# Side-chain swaps in a nanobody modelled against PqqD

The target was coenzyme PQQ synthesis protein D (PqqD) from Pseudonocardiaceae.

Target sequence: MSTEQATRIAVGPIRAVNENEYVATVDGGEHRVLLPHWLLAKLVAREYCQDELDGPRAVEAAVRALVEVHPGRPLPDVIEVDRLVRAEHDYLDHLASRLCRH

Starting nanobody, numbered sequentially along the chain: QVQLQESGGGLVQAGGSLRLSCAASGSTISDYNMGWYRQAPGKEREFVATISSSGSTDYADSVKGRFTISRDNAKNTVYLQMNSLKPEDTAVYYCAVFRIRLTRGGRGRVYWGQGTQVTVSS

All structures and binding changes described here were predicted by computation, and none was observed in an experiment.

## Step 1: serine 56 to asparagine

The predicted effect of this swap was neutral. Ser56, in the binder's CDR2, had only grazed the target's His37, and asparagine grazed both His37 and Glu19. Elsewhere, binder Arg107 came to rest against target Glu52. One small polar residue apparently served as well as another at this edge, and the starting design was retained.

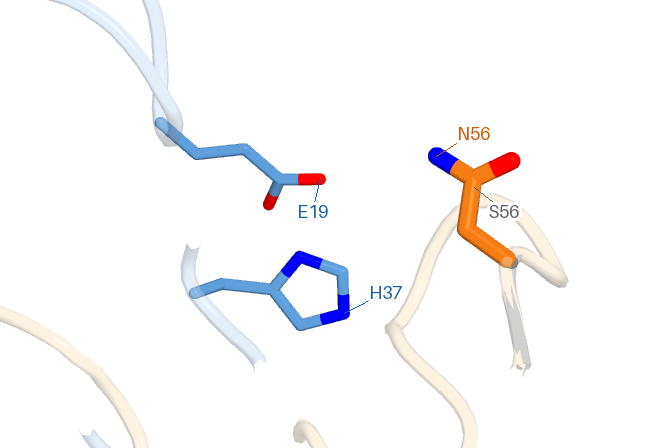
Serine 56 to asparagine near Glu19 and His37, with the old side chain gray, the new one orange and target residues blue. Dashes in these pictures mark polar contacts in a single prediction; the text goes by what most predictions agree on, which may be fewer bonds.

## Step 2: serine 53 to proline and arginine 107 to glycine

Together, these swaps had a positive predicted effect and produced a new best design so far. The contacts did little to explain it. In CDR2, Pro53 gave up serine's faint contact with target Glu19. In CDR3, Gly107 brushed target Glu52, where arginine had held no lasting contact, while binder Thr50 stopped packing against target Trp38. Proline restricts a backbone and glycine frees it, so loop shape may have mattered, but neither swap could be credited alone.

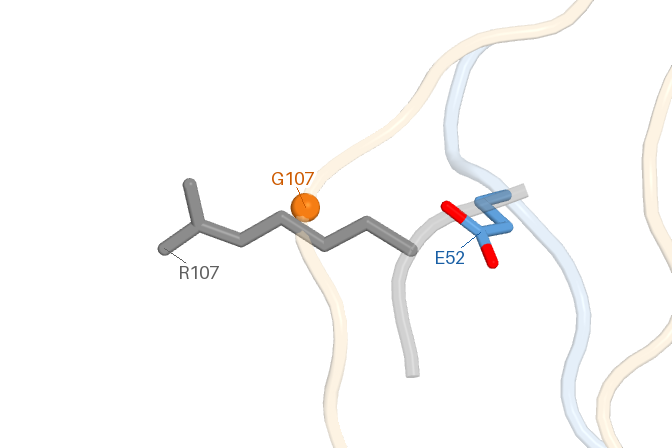
Arginine 107 to glycine, with target Glu52.

## Step 3: serine 52 to glycine and phenylalanine 98 to glycine

The predicted effect was strongly negative, and the variant could not be placed reliably on the target. Binder Ser52 had made only marginal contact with target His37, but Phe98 in CDR3 had lain against Ala41 and Val44 on a target helix. Stripping the ring from that hydrophobic patch was the likelier cause, although the swaps were not separated.

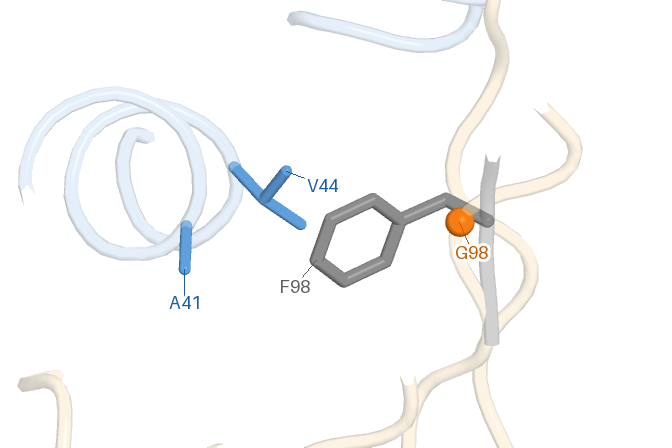
Phenylalanine 98 to glycine, overlaid on the earlier pose, with target Ala41 and Val44.

## Step 4: serine 52 to arginine, phenylalanine 98 to isoleucine, leucine 102 to tyrosine and glycine 108 to tyrosine

This set had a large negative predicted effect, leaving no dependable pose. It reshaped the binder side chain covering target Ala41 and Val44 and enlarged Leu102, which had packed against target Ala16 and Glu19. It also added bulk at binder positions 52 and 108, which had sat lightly beside the target's His37 and its Asp51 and Glu52, respectively. Either crowding or lost packing could have been responsible.

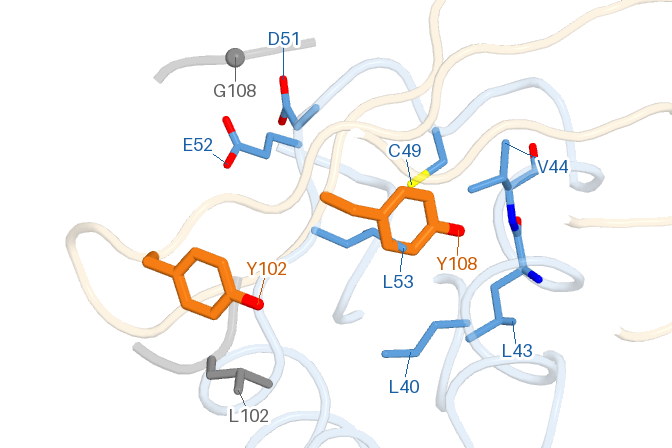
Glycine 108 and leucine 102 to tyrosine, overlaid on the earlier pose, with target residues including Leu40, Val44, Asp51, Glu52 and Leu53.

## Step 5: serine 52 to asparagine

Here the predicted effect was negligible, and the swap was not kept. Asparagine lost serine's slight contact with target His37, and binder Val110 no longer packed against target Val44. In this pose, position 52 seemed to contribute little and to tolerate another small polar residue.

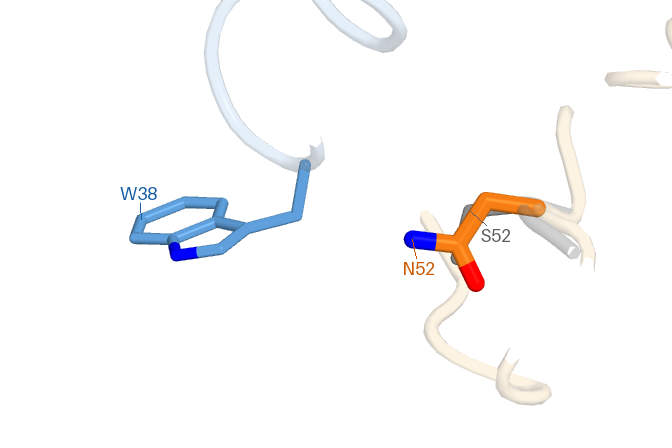
Serine 52 to asparagine, with the old binder overlaid on the new pose and target Trp38 drawn.

## Step 6: asparagine 33 to leucine and threonine 103 to tryptophan

The pair was sharply negative in its predicted effect, and no convincing complex emerged. Asn33, in the binder's CDR1, had hydrogen-bonded to target His37, which a leucine side chain cannot do. Tryptophan placed a large ring where binder Thr103 had only skimmed target Asp54 and Pro56. Either change might have unsettled the interface.

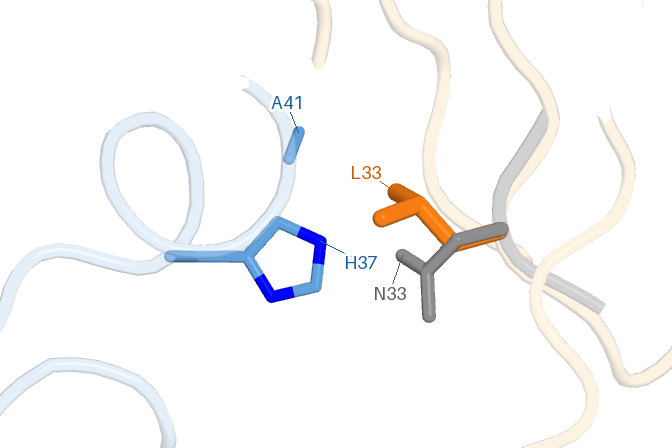
Asparagine 33 to leucine, overlaid on the earlier pose, with target His37 and Ala41.

## Step 7: arginine 109 to leucine

This single swap had a strongly negative predicted effect and left the pose uncertain. Binder Arg109 had made only slight contact with target Gln50, too little to explain the loss. However, the target loop continues through the acidic Asp51, Glu52 and Asp54, so a positive charge nearby may have provided an attraction that leucine could not.

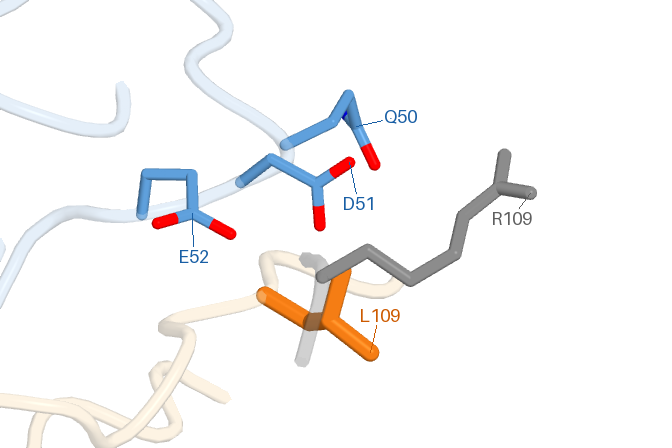
Arginine 109 to leucine, with target Gln50, Asp51 and Glu52.

## Step 8: arginine 109 to glutamine

With glutamine the predicted effect was negative, though less severe than with leucine. Gln109 found no consistent partner on the target, while binder Thr50 regained its packing against target Trp38. The order of arginine, glutamine and leucine suggested that polarity helped beside the acidic loop and that positive charge helped more. Arg109 stayed.

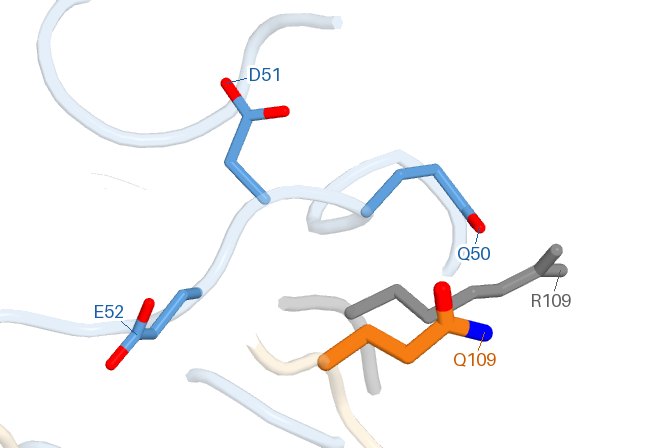
Arginine 109 to glutamine, with target Gln50, Asp51 and Glu52.

## Step 9: arginine 99 to lysine

The prediction showed essentially no effect. Both side chains at this CDR3 position just reached target Leu53, and binder Thr50 again settled against target Trp38. The swap preserved the positive charge and disturbed no close contact, which probably accounted for its being tolerated. The best design so far kept arginine.

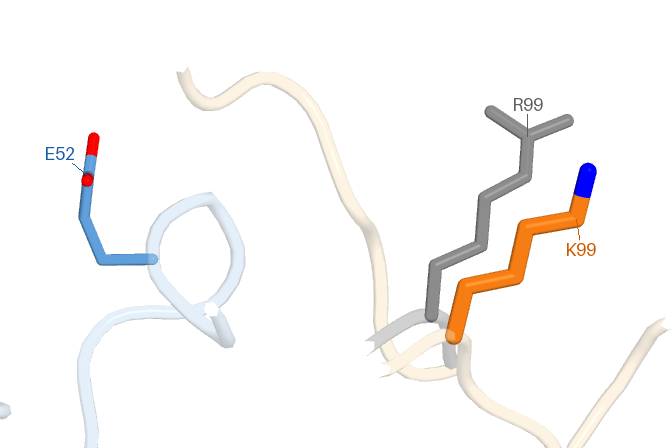
Arginine 99 to lysine, with target Glu52.

## Step 10: glycine 108 to glutamate and arginine 109 to aspartate

A heavily negative predicted effect followed, with no trustworthy pose. Binder Gly108 had lain at the fringe of target Asp51 and Glu52, and Arg109 beside target Gln50. The swaps removed a positive charge and set two negative ones next to an already acidic loop, making repulsion a plausible explanation.

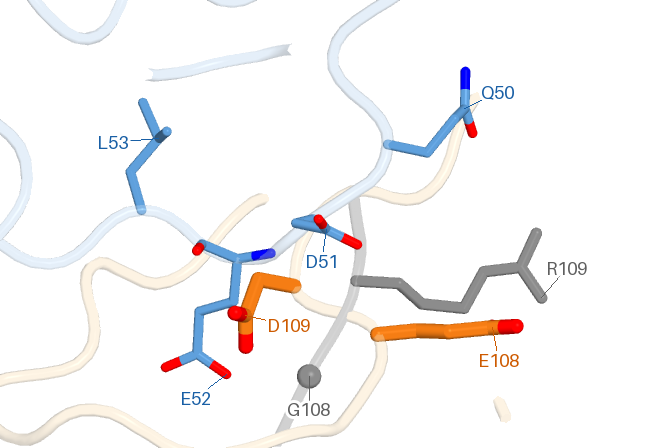
Glycine 108 to glutamate and arginine 109 to aspartate, overlaid on the earlier pose, with target Gln50, Asp51, Glu52 and Leu53.

## Step 11: asparagine 33 to histidine and glycine 108 to asparagine

The combined predicted effect was neutral, so neither swap was adopted. Binder His33 packed against target His37 in place of the former hydrogen bond, and Asn108 lightly met target Glu52. Binder Thr50 and Leu102 gained packing with target Trp38 and Asn18, respectively. A ring at position 33 therefore seemed able to stand in for the hydrogen bond.

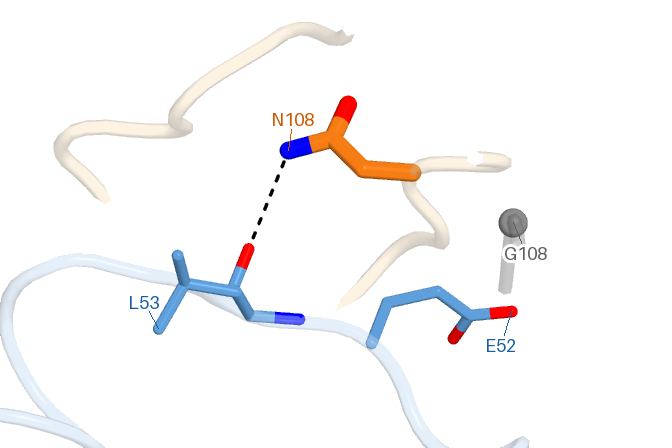
Glycine 108 to asparagine, with target Glu52 and Leu53.

## Step 12: asparagine 33 to tyrosine, threonine 57 to proline, arginine 104 to tyrosine and valine 110 to proline

The predicted effect was positive, and all four swaps entered the best design so far. Binder Tyr33 exchanged the hydrogen bond to target His37 for packing against His37 and Ala41. Tyr104 gave up arginine's salt bridge to target Glu60 but stayed against Pro56, packed against Ile14 and hydrogen-bonded to the Ile14 backbone. Pro110 rested on target Gln50, whereas valine had rested on Val44. Position 57 had no lasting contact before or after.

The binder's framework also adjusted. Tyr37 moved its hydrogen bond from the backbone of target Ala41 to that of Ala45 and lost contact with Val44, while Phe47 left target Lys42 for Ala45 and Arg46. The broad surfaces of the two new tyrosines may have helped, but no swap's share was isolated.

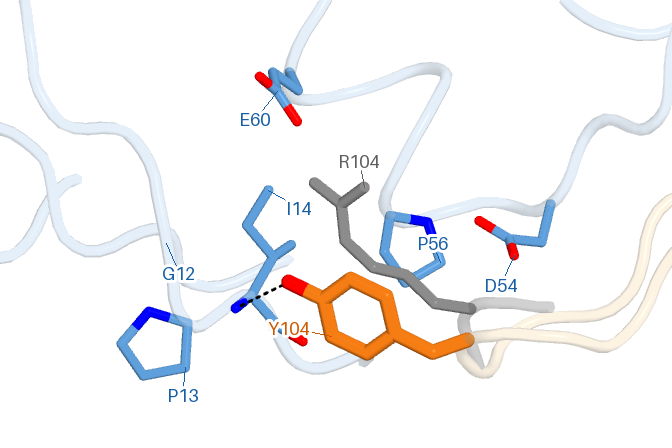
Arginine 104 to tyrosine, with target residues including Ile14, Pro56 and Glu60.

## Step 13: tyrosine 33 to arginine

This swap was strongly negative in predicted effect, and the binder lost any well-defined placement. Its Tyr33 had covered target His37 and Ala41. A flexible, charged side chain was presumably a poor substitute for a flat ring there, particularly on a helix that also carried the positive Lys42.

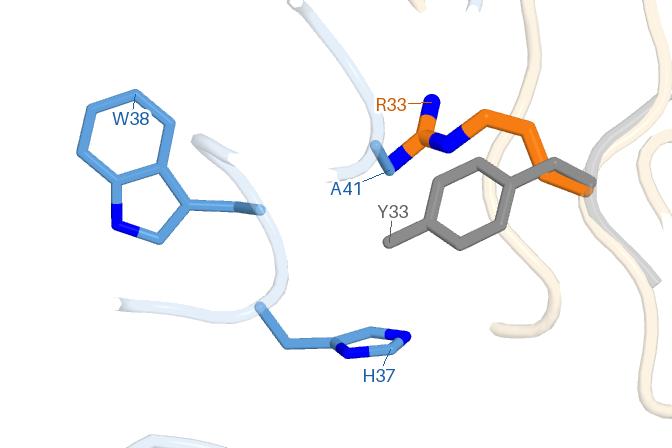
Tyrosine 33 to arginine, overlaid on the earlier pose, with target His37, Trp38 and Ala41.

## Step 14: isoleucine 100 to proline, tyrosine 104 to phenylalanine, glycine 107 to arginine and glycine 108 to aspartate

These CDR3 swaps had a large negative predicted effect and yielded no reliable pose. Binder Ile100 had packed against target Leu40, Ala41, Val44 and Asp54, and proline would both shorten that reach and constrain the loop. Phe104 lacked the hydroxyl for bonding to target Ile14. The two glycines, close to target Glu52, acquired charged side chains, one of them acidic. The causes could not be disentangled.

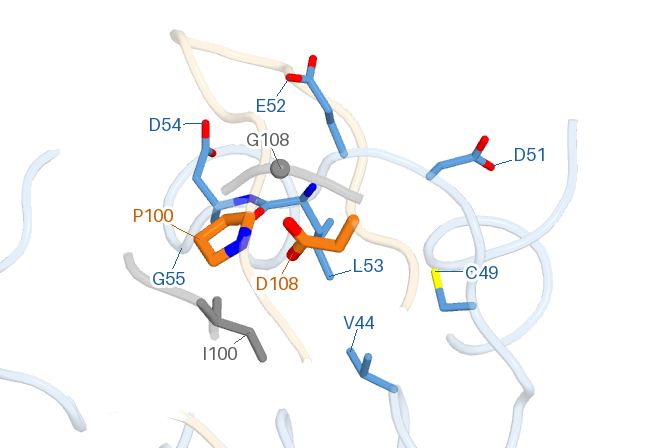
Isoleucine 100 to proline and glycine 108 to aspartate, overlaid on the earlier pose, with target residues including Val44, Asp51, Glu52 and Asp54.

## Step 15: isoleucine 100 to glycine and arginine 109 to isoleucine

The predicted effect was markedly negative, with the complex left unresolved. Glycine removed the binder side chain lying against target Leu40, Ala41 and Val44. In the best design so far, Arg109 had formed a salt bridge with target Asp51 and a hydrogen bond to the Gln50 backbone, and isoleucine's side chain could supply neither. Both losses may have counted.

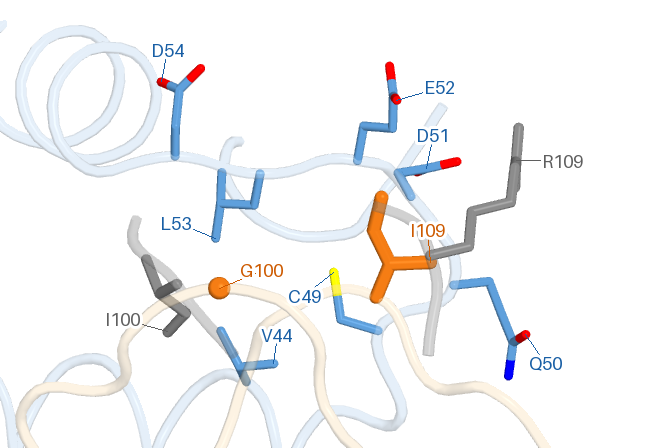
Isoleucine 100 to glycine and arginine 109 to isoleucine, overlaid on the earlier pose, with target residues including Val44, Gln50 and Asp51.

## Step 16: threonine 50 to serine, tyrosine 59 to phenylalanine, leucine 102 to phenylalanine and arginine 109 to tyrosine

For this group the predicted effect was severely negative, and no credible pose was found. The first two swaps looked mild, since binder Thr50 had hardly reached target Ala45 and Tyr59 had bonded to target Arg46 through its backbone. Phe102 brought a bulkier group to target Ala16 and Glu19, and Tyr109 removed the charge paired with target Asp51. The earlier single swaps made position 109 the leading suspect.

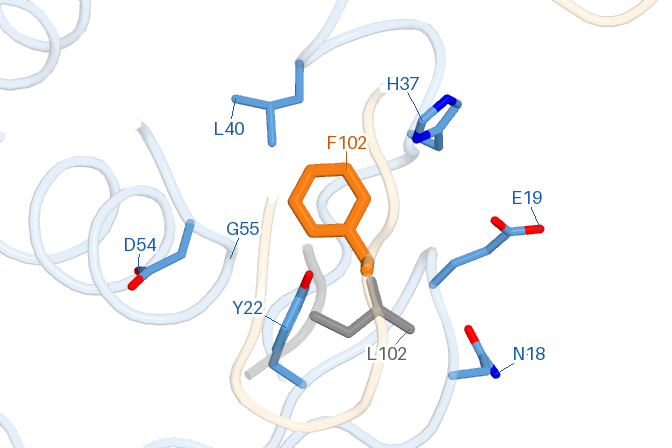
Leucine 102 to phenylalanine, with target residues including Asn18, Glu19, Tyr22 and His37.

## Step 17: aspartate 58 to glycine

Removing this side chain had a positive predicted effect, and the variant became the best design so far. Binder Asp58 had packed against target Lys42 and formed a salt bridge with Arg46, whereas glycine merely brushed His37 and Trp38.

The pose shifted. Binder Tyr37 returned its hydrogen bond from the backbone of target Ala45 to that of Ala41 and packed against Ala41 and Val44. Binder Tyr33 lost contact with Ala41, and binder Arg45 lost a hydrogen bond to target Tyr48. The salt bridge may have held the binder in a less favorable position along the helix.

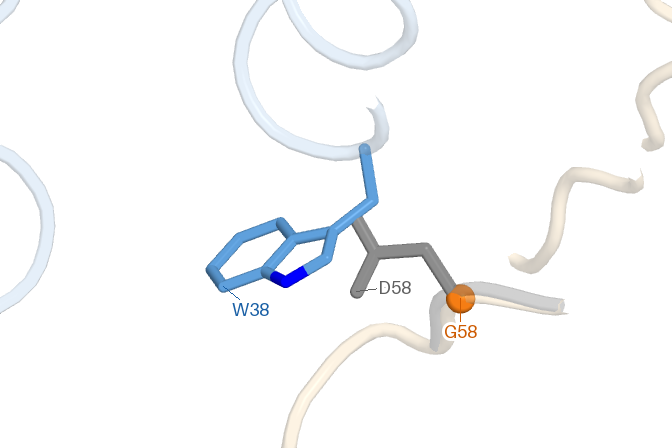
Aspartate 58 to glycine, with the old binder overlaid on the new pose and target Trp38 drawn.

## Step 18: tyrosine 33 to glycine

The predicted effect was large and negative. Glycine scarcely reached target His37, against which the tyrosine ring had packed. Binder Pro53 moved against His37 and Tyr104 regained a hydrogen bond to the backbone of target Ile14, but binder Tyr37 lost its packing with target Ala41 and Val44, and Phe47 with Ala41. The ring thus appeared to help seat the framework on the helix.

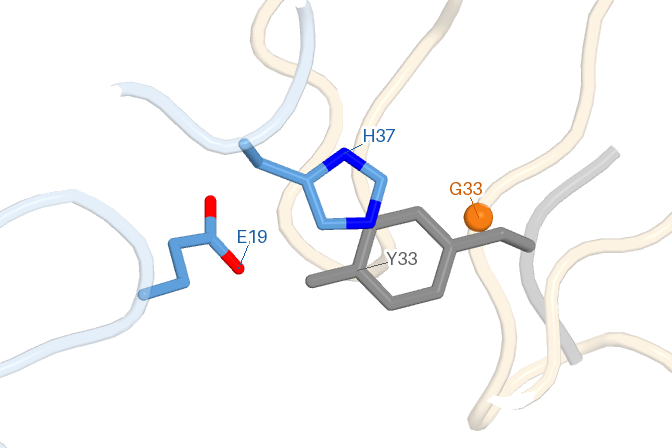
Tyrosine 33 to glycine, with target Glu19 and His37.

## Step 19: serine 52 to arginine, serine 56 to tyrosine, glycine 105 to lysine and proline 110 to aspartate

These swaps had a strongly negative predicted effect and gave no secure placement. In the shifted pose, binder Ser52 had hydrogen-bonded to target Glu19 and packed against His37, while Ser56 had bonded to His37 through both backbone and side chain. Much larger residues probably fitted poorly there. Binder Gly105 had made a backbone hydrogen bond to target Asp54, which lysine might have disturbed, and Asp110 put a charge where proline had packed against target Val44 and Gln50. No single swap could be blamed.

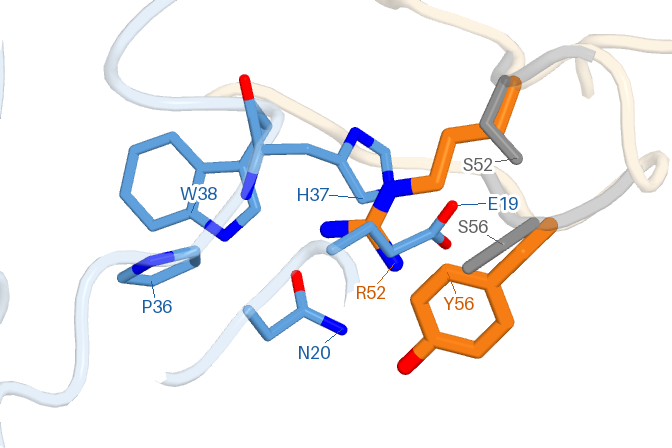
Serine 52 to arginine and serine 56 to tyrosine, overlaid on the earlier pose, with target residues including Glu19, His37 and Trp38.

## The resulting design

The best design overall came from step 17 and carried Tyr33, Pro53, Pro57, Gly58, Tyr104, Gly107 and Pro110. Its predicted binding was far better than that of the starting nanobody, and its interface was modelled with confidence.

Final sequence: QVQLQESGGGLVQAGGSLRLSCAASGSTISDYYMGWYRQAPGKEREFVATISPSGSPGYADSVKGRFTISRDNAKNTVYLQMNSLKPEDTAVYYCAVFRIRLTYGGGGRPYWGQGTQVTVSS

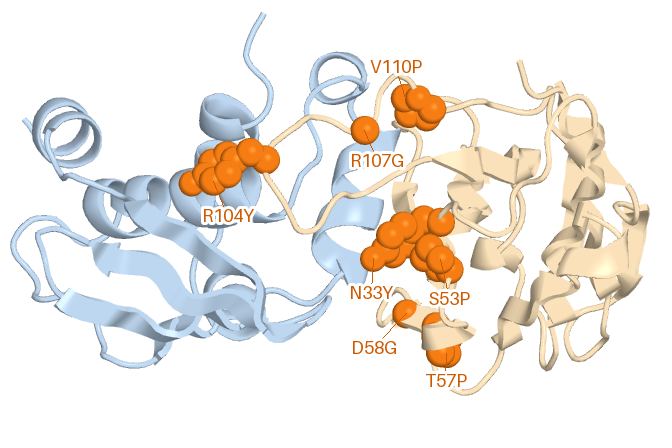
The final complex, with the target pale blue, the binder pale orange and side chains that differ from the start as orange spheres.

## What the predictions favored against PqqD

The predictions favored aromatic and hydrophobic cover for the target helix from His37 to Ala45. Binder Tyr37, Phe47, Thr50, Phe98, Ile100, Pro110 and Trp112 shared this surface, and Tyr37 also bonded to the backbone of target Ala41. Target His37 was well served by a ring at binder position 33, with small polar residues at 52 and 56. Glycine was preferred to aspartate at 58, even at the cost of a salt bridge.

Along the target's acidic loop, binder Arg101, Gly105, Gly107 and Arg109 made backbone hydrogen bonds in the final model, and single swaps supported keeping arginine at 109. Farther out, binder Leu102 packed against target Ala16, Asn18 and Glu19, and Tyr104 against Pro56.

The clearest things to avoid were glycine or arginine at binder position 33 and loss of the positive charge at 109. On the weaker evidence of combined swaps, the predictions also disfavored shrinking Phe98 or Ile100, adding bulk at 52, 56 or 102, and placing acidic residues at 108 to 110.